# Editing a minibinder against a polyketide cyclase family protein

The target was a protein from Alphaproteobacteria annotated as "polyketide cyclase / dehydrase and lipid transport", or possibly one domain of it.

Target sequence: MAEVVVTQVVNAPLADLWHSWDNYDEIYRFNPVINQSPLLPGSAQTGIGAERICKHVDGKTYLKERIIGYQPQELIVVDIFDANIPLKKAIVTLDFKAMKDGRSRVTMRIGFTPKFGPLGWFMTPLIKSQFRKGLTELLSANATFVEKGVETHPKAAA

Starting binder sequence: MSREGAIALVKFMIRLMLEHREDWVEYFEEIVDDAARRRGIYLTPAEIRAYAEQAYNGFLAGLYRTLRKLES

Predicted starting complex, target first:
């Protein structure tokens, strides 16, 4: 299983950083490549078992995601359990820490297994590079959203 | 797979490695670092990089050798 890890310092209290991720159906507000993220029917708002579908701005790619680990203000673990991307499995871990200076820190890990056997293995460096770029952009946009309220995909009117 | 298909695949792999050299070298760095840790061997970052570049060059050279065989 391959892994990418990115960390972002956020100039805001831990509770504010946490809340931005705990609003589980609202990741579209700061994720540059996801423009819709509604809860699946019957889902809780957050916590273990909450499920959402993230729809990519390309109009074709989707990821259905479920929280499988949850410790308030410390940890969210997300299983990408149904998606039309070329991966056998993908697990996202979000780890949150308060810093001594009043800022906070989020660390995002994605662990994944490529499809397609030996070709998938060969493609791993490119997949990791794309994940690193994407996660870096996501965490930077999240920081801006938490610090300044700036959204990449503003909430639809009404 | 046809001979022409195999040539195209190897050329594609070579192109990807050349265009994304740093991504491939960093991946080899992870492999070298992991192998050293499993054996209790400490490598400096410079040593890890040097071994990774050797692995990158070796893999790429292997692809060129394969291409020459397919085209001969």
């Amino acid at each position: 299983m391959a892994e990418v890890v990115v960390t972002q310092v956020v100039n805001a209290p831990l509770a504010d950083l946490w809340h931005s991720w705990d609003n589980y159906d609202e990741i579209y507000r700061f994720n540059p490549v996801i423009n819709q993220s509604p809860l699946l029917p019957g889902s809780a708002q957050t916590g273990i078992g909450a499920e959402r579908i993230c729809k990519h701005v390309d109009g074709k790619t989707y990821l259905k995601e479920r929280i499988i680990g949850y410790q308030p203000q410390e940890l969210i673990v997300v299983d990408i359990f149904d998606a039309n991307i070329p991966l056998k499995k993908a697990i996202v871990t979000l780890d949150f820490k308060a810093m001594k200076d009043g800022r906070s820190r989020v660390t995002m890990r994605i662990g994944f297994t490529p499809k397609f056997g030996p070709l998938g293995w060969f493609m791993t460096p490119l997949i990791k590079s794309q994940f690193r770029k994407g996660l870096t952009e996501l965490l930077s946009a999240n920081a801006t959203f938490v610090e300044k309220g700036v959204e990449t995909h503003p909430k639809a009117a009404a | 797979m046809s001979r022409e298909g195999a040539i195209a695949l190897v050329k594609f792999m070579i192109r990807l490695m050349l265009e994304h050299r740093e991504d491939w070298v960093e991946y080899f760095e992870e492999i070298v670092d992991d192998a050293a840790r499993r054996r209790g061997i400490y490598l400096t970052p410079a040593e890890i990089r040097a071994y990774a570049e050797q692995a990158y060059n070796g893999f790429l050279a292997g692809l060129y050798r394969t291409l020459r065989k397919l085209e001969s």

All structures and effects on binding described here were computed rather than measured.

## Trial 1: L16Y

The L16Y edit ranked lower than the starting design, which remained the parent sequence. Leu16, in the binder's first helix, had packed against target Met123 and Leu126, whereas the tyrosine variant could not be placed reliably on the target. A larger side chain with a polar tip may have suited this hydrophobic patch poorly.

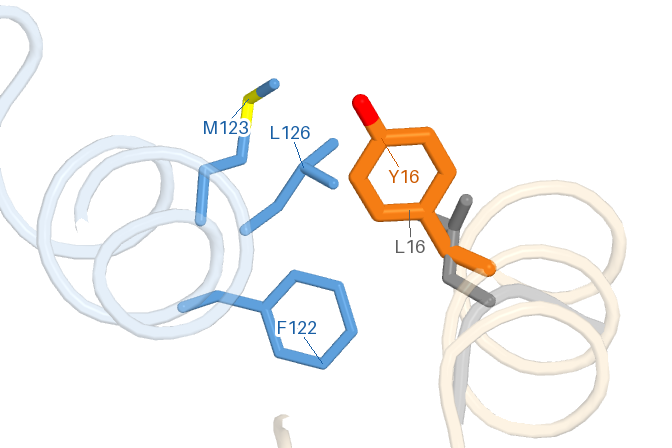
L16Y, with the old side chain in gray, the new one in orange, and target Phe122, Met123 and Leu126 in blue. Here and below, any dashes link polar atoms that lie close in one sampled model; the text counts only contacts that most of the models share.

## Trial 2: E30K

E30K was predicted to weaken binding and was dropped. Glu30, in the binder's second helix, had formed a salt bridge with target Lys128. With lysine the binding mode became uncertain, plausibly because two positive charges replaced an attractive pair.

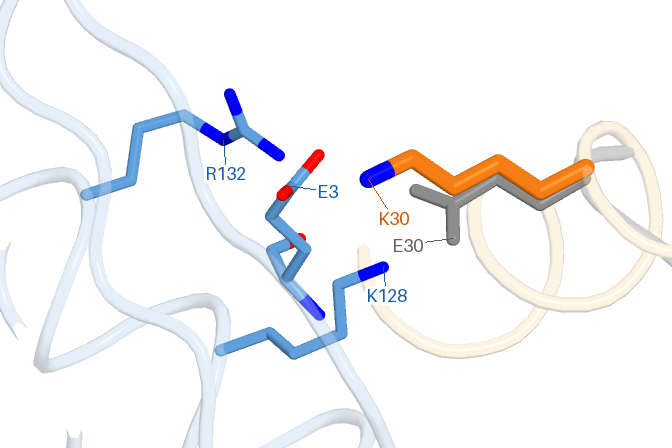
E30K, overlaid on the parent's pose, with target Glu3, Lys128 and Arg132.

## Trial 3: L16F

L16F was inferior by the score, so binder Leu16 stayed. Its contacts with target Met123 and Leu126 gave way to an unreliable complex. Since phenylalanine lacks tyrosine's hydroxyl, the bulk or flat shape of the ring probably explained both results better than polarity did.

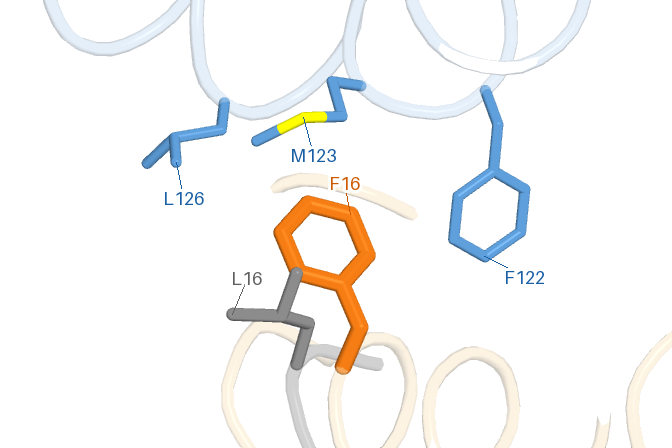
L16F beside target Phe122, Met123 and Leu126.

## Trial 4: E30D

Predicted binding was reduced by E30D, and the edit was discarded. Aspartate preserved the charge that had paired binder Glu30 with target Lys128, yet no dependable arrangement emerged. It is one methylene shorter, suggesting that reach mattered as well as charge.

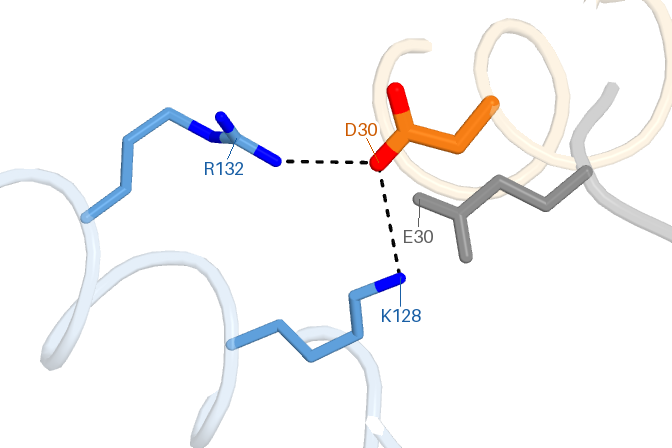
E30D with target Lys128 and Arg132.

## Trial 5: W24Y

W24Y was predicted to strengthen binding and entered the parent sequence. Trp24, in the binder's second helix, had rested on target Phe122 and Pro125. Tyrosine kept both contacts, reached target Leu126 and made a hydrogen bond to the backbone of Phe122. These additions apparently outweighed the loss of packing between binder Asp23 and target Ser129.

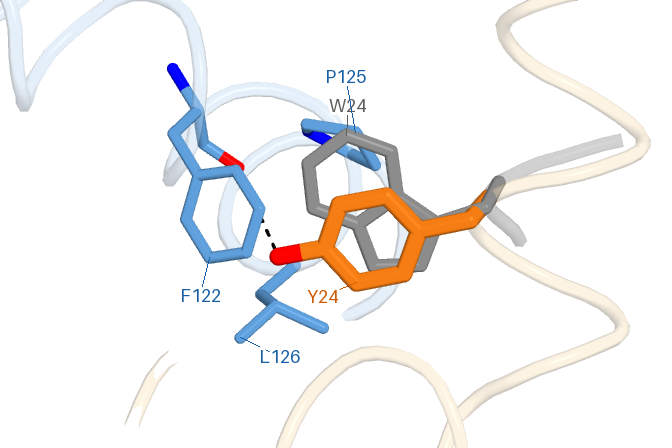
W24Y against target Phe122, Pro125 and Leu126.

## Trial 6: F59N

The F59N variant was expected to be a much weaker binder and was set aside. Phe59, in the binder's third helix, had lain against target Trp121 and Phe122; with asparagine, the binder's placement was doubtful. A small polar amide probably could not replace a ring against two aromatic side chains.

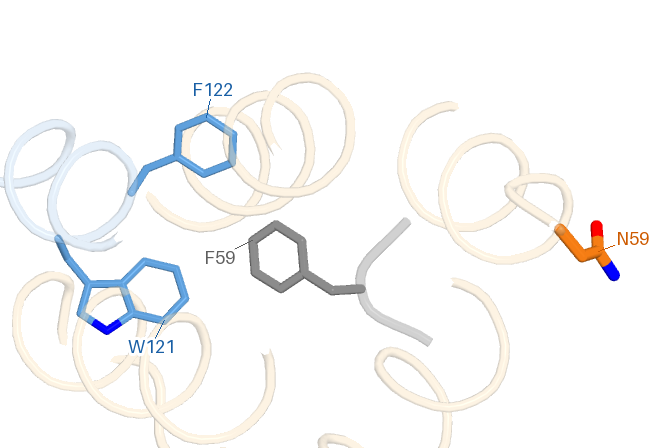
F59N, superimposed on the parent's pose, with target Trp121 and Phe122.

## Trial 7: Y24V

Y24V ranked far lower, and the parent sequence kept Tyr24. That residue had covered target Phe122, Pro125 and Leu126 while bonding to the Phe122 backbone. Valine gave no convincing complex, perhaps because it is too short to span this surface and its side chain cannot form hydrogen bonds.

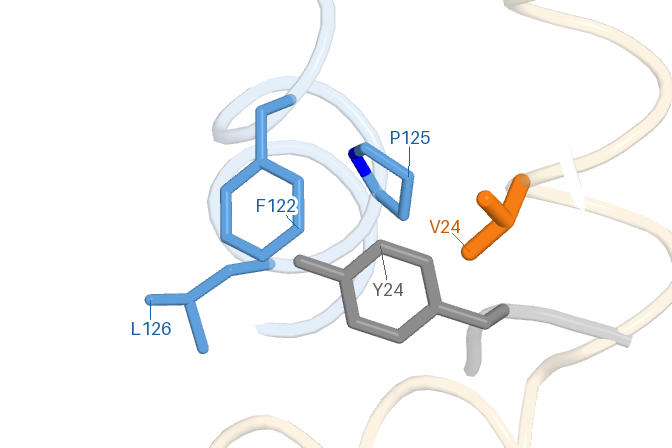
Y24V near target Phe122, Pro125 and Leu126.

## Trial 8: I31P

With I31P, predicted binding was essentially unchanged, and the edit was not kept. Ile31, in the binder's second helix, had only grazed target Trp121, and proline made no consistent contact. Binder Tyr27 gained a hydrogen bond to the Trp121 backbone, while binder Glu30 lost its salt bridge to target Lys128. These changes may have offset each other, though proline's tendency to disrupt helices made the result surprising.

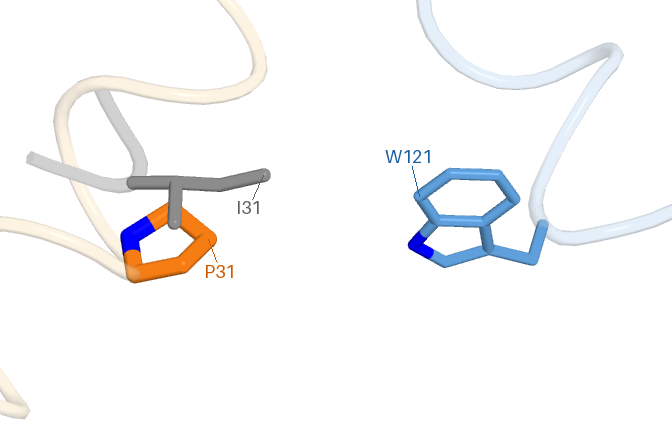
I31P next to target Trp121.

## Trial 9: Y24R

Y24R greatly reduced predicted binding and was rejected. In place of binder Tyr24's hydrogen bond and its packing on target Phe122, Pro125 and Leu126, there was no well-defined interface. Arginine has the length that valine lacked, but a flexible, charged chain was probably a poor substitute for a ring on this nonpolar surface.

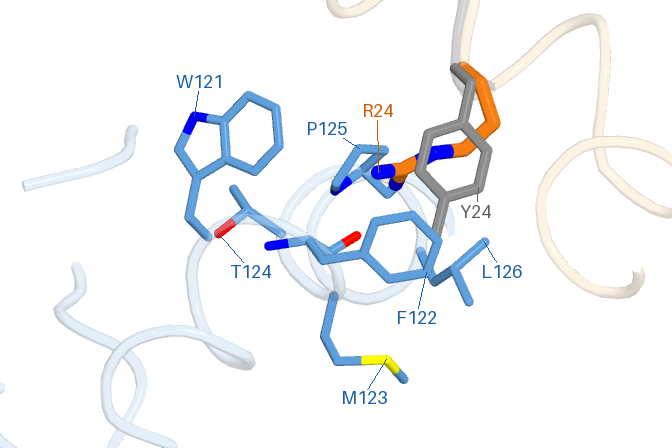
Y24R, laid onto the parent's pose, with target residues Trp121 through Leu126.

## Trial 10: Y27L

Y27L ranked lower than the parent sequence and was not adopted. Tyr27, in the binder's second helix, had packed against target Trp121, Thr124 and Pro125; leucine no longer reached Thr124.

Elsewhere, binder Phe12 met target Met123, and binder Phe28 and Ile31 packed against Trp121. However, binder Leu16 and His20 both lost target Leu126, and binder Asp23 lost its hydrogen bond to target Ser129. Removing the ring seemed to shift the binder into a less favorable arrangement despite the new contacts.

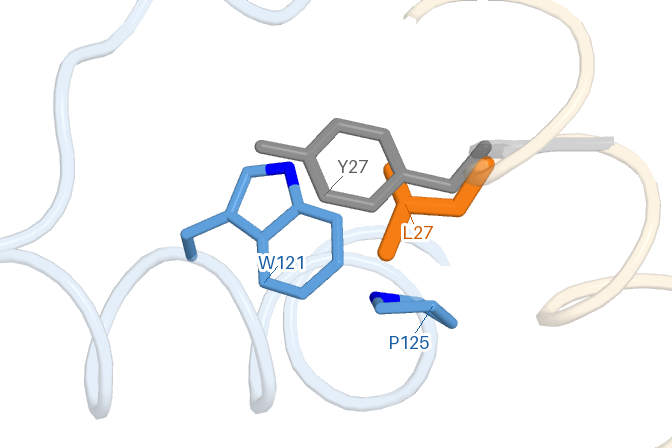
Y27L, with the parent binder overlaid on the new pose, beside target Trp121 and Pro125.

## Trial 11: E30R

E30R was far inferior by the score and was discarded. Binder Glu30 had paired with target Lys128, whereas arginine left the complex uncertain. As with lysine, repulsion was a likely contributor. The I31P result suggested that merely losing the salt bridge need not be so costly.

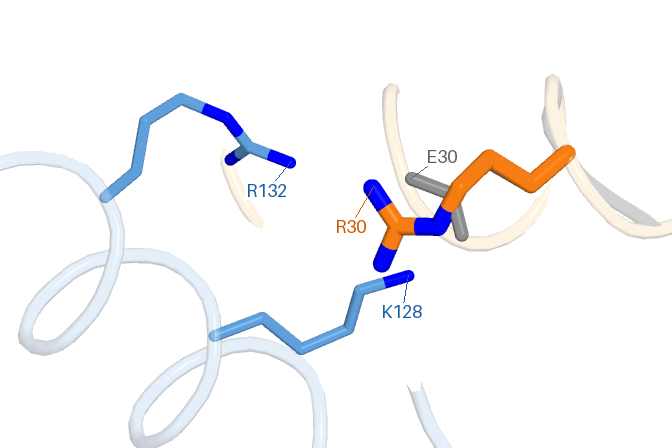
E30R, placed on the parent's pose, with target Lys128 and Arg132.

## Trial 12: D23L

Predicted binding was greatly improved by D23L, which joined W24Y in the parent sequence. Asp23, in the binder's second helix, had touched target Pro125 and hydrogen-bonded to target Ser129. Leucine simply packed against Ser129, so the contacts alone did not explain the gain. It may have avoided the cost of partly burying a charge, and it also generally favors helices more than aspartate does.

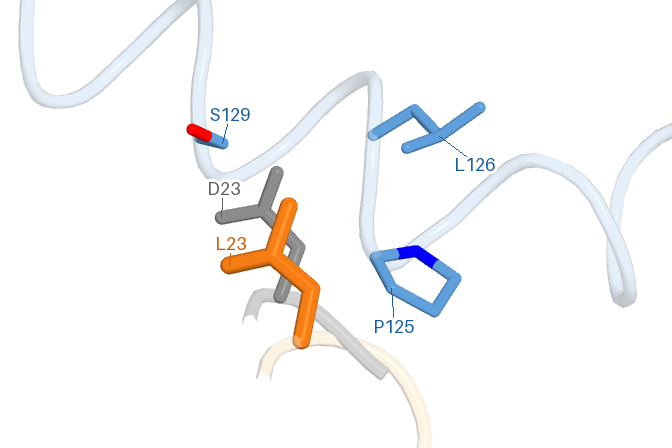
D23L with target Pro125, Leu126 and Ser129.

## Trial 13: H20K

H20K was expected to give a weaker binder, so His20 was retained. At this binder loop position, both histidine and lysine contacted target Leu126, leaving no obvious cause. A compact, mostly neutral ring may have suited that leucine better than a charged chain.

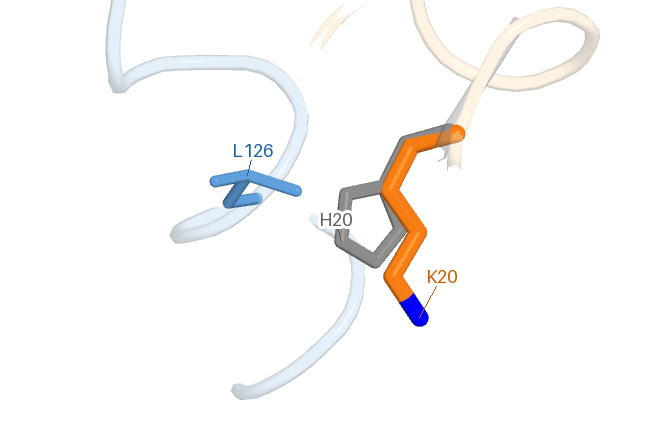
H20K beside target Leu126.

## Trial 14: D34E

The D34E variant ranked about level with the parent sequence and did not replace it. Neither acid made lasting contact with the target from this position in the binder's second helix, consistent with a conservative edit outside the interface.

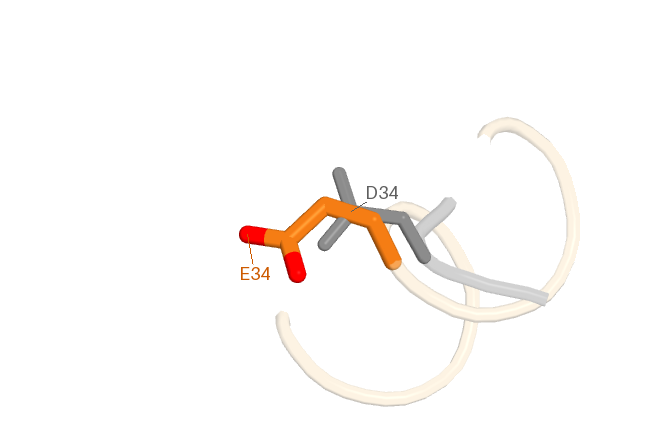
D34E, with no target residue near enough to be drawn.

## Trial 15: L9Y

L9Y was predicted to weaken binding and was left out. Leu9, in the binder's first helix, had just brushed target Leu119, while tyrosine packed against it. The added contact did not account for the decline, though the ring may have been awkward to fit within the binder.

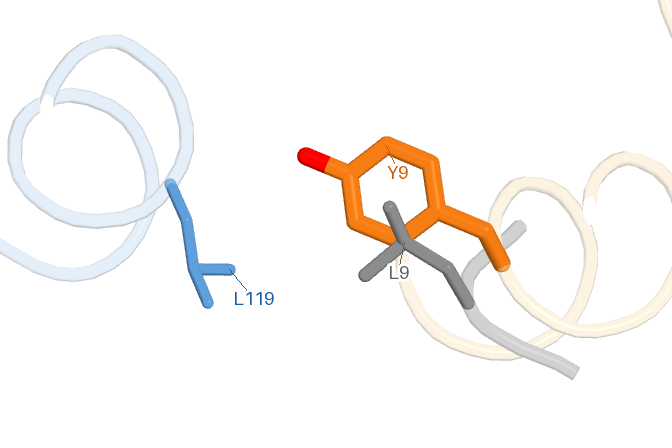
L9Y near target Leu119.

## Trial 16: Y27F

Y27F ranked higher and was carried forward. In the parent sequence, binder Tyr27 had hydrogen-bonded to target Trp121 and packed against target Trp121, Thr124 and Pro125. Phenylalanine gave up the bond but, unlike leucine, kept all that packing. The ring therefore seemed to be the useful part, while the hydroxyl's bond may not have repaid the cost of shedding water.

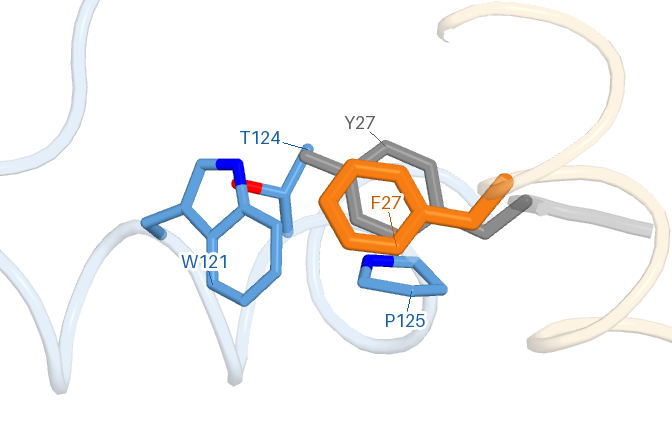
Y27F against target Trp121, Thr124 and Pro125.

## The final design and what the target favors

The best design carried D23L+W24Y+Y27F. It ranked far higher than the starting design, and its interface was predicted with confidence.

Final binder sequence: MSREGAIALVKFMIRLMLEHRELYVEFFEEIVDDAARRRGIYLTPAEIRAYAEQAYNGFLAGLYRTLRKLES

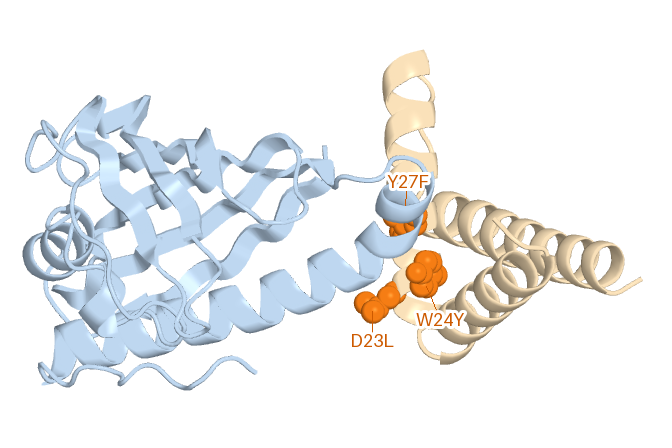
The whole final complex, with the target in pale blue, the binder in pale orange and the side chains changed by D23L+W24Y+Y27F as orange spheres.

The predictions favored a largely hydrophobic binder face against the target's helical stretch from Trp121 to Ser129. Its aromatic center comprised binder Tyr24, which combined packing with a hydrogen bond to the target backbone, and binder Phe27 and Phe59, both against target Trp121. Binder Met13 and Met17 also lay against target Phe122, although neither was varied.

Around that center, the predictions preferred leucine at binder positions 16 and 23, histidine over lysine at 20, and glutamate at 30, opposite target Lys128. They disfavored aromatic rings at binder positions 9 and 16, a shorter acid or a positive charge at 30, and the loss of a ring at 24, 27 or 59.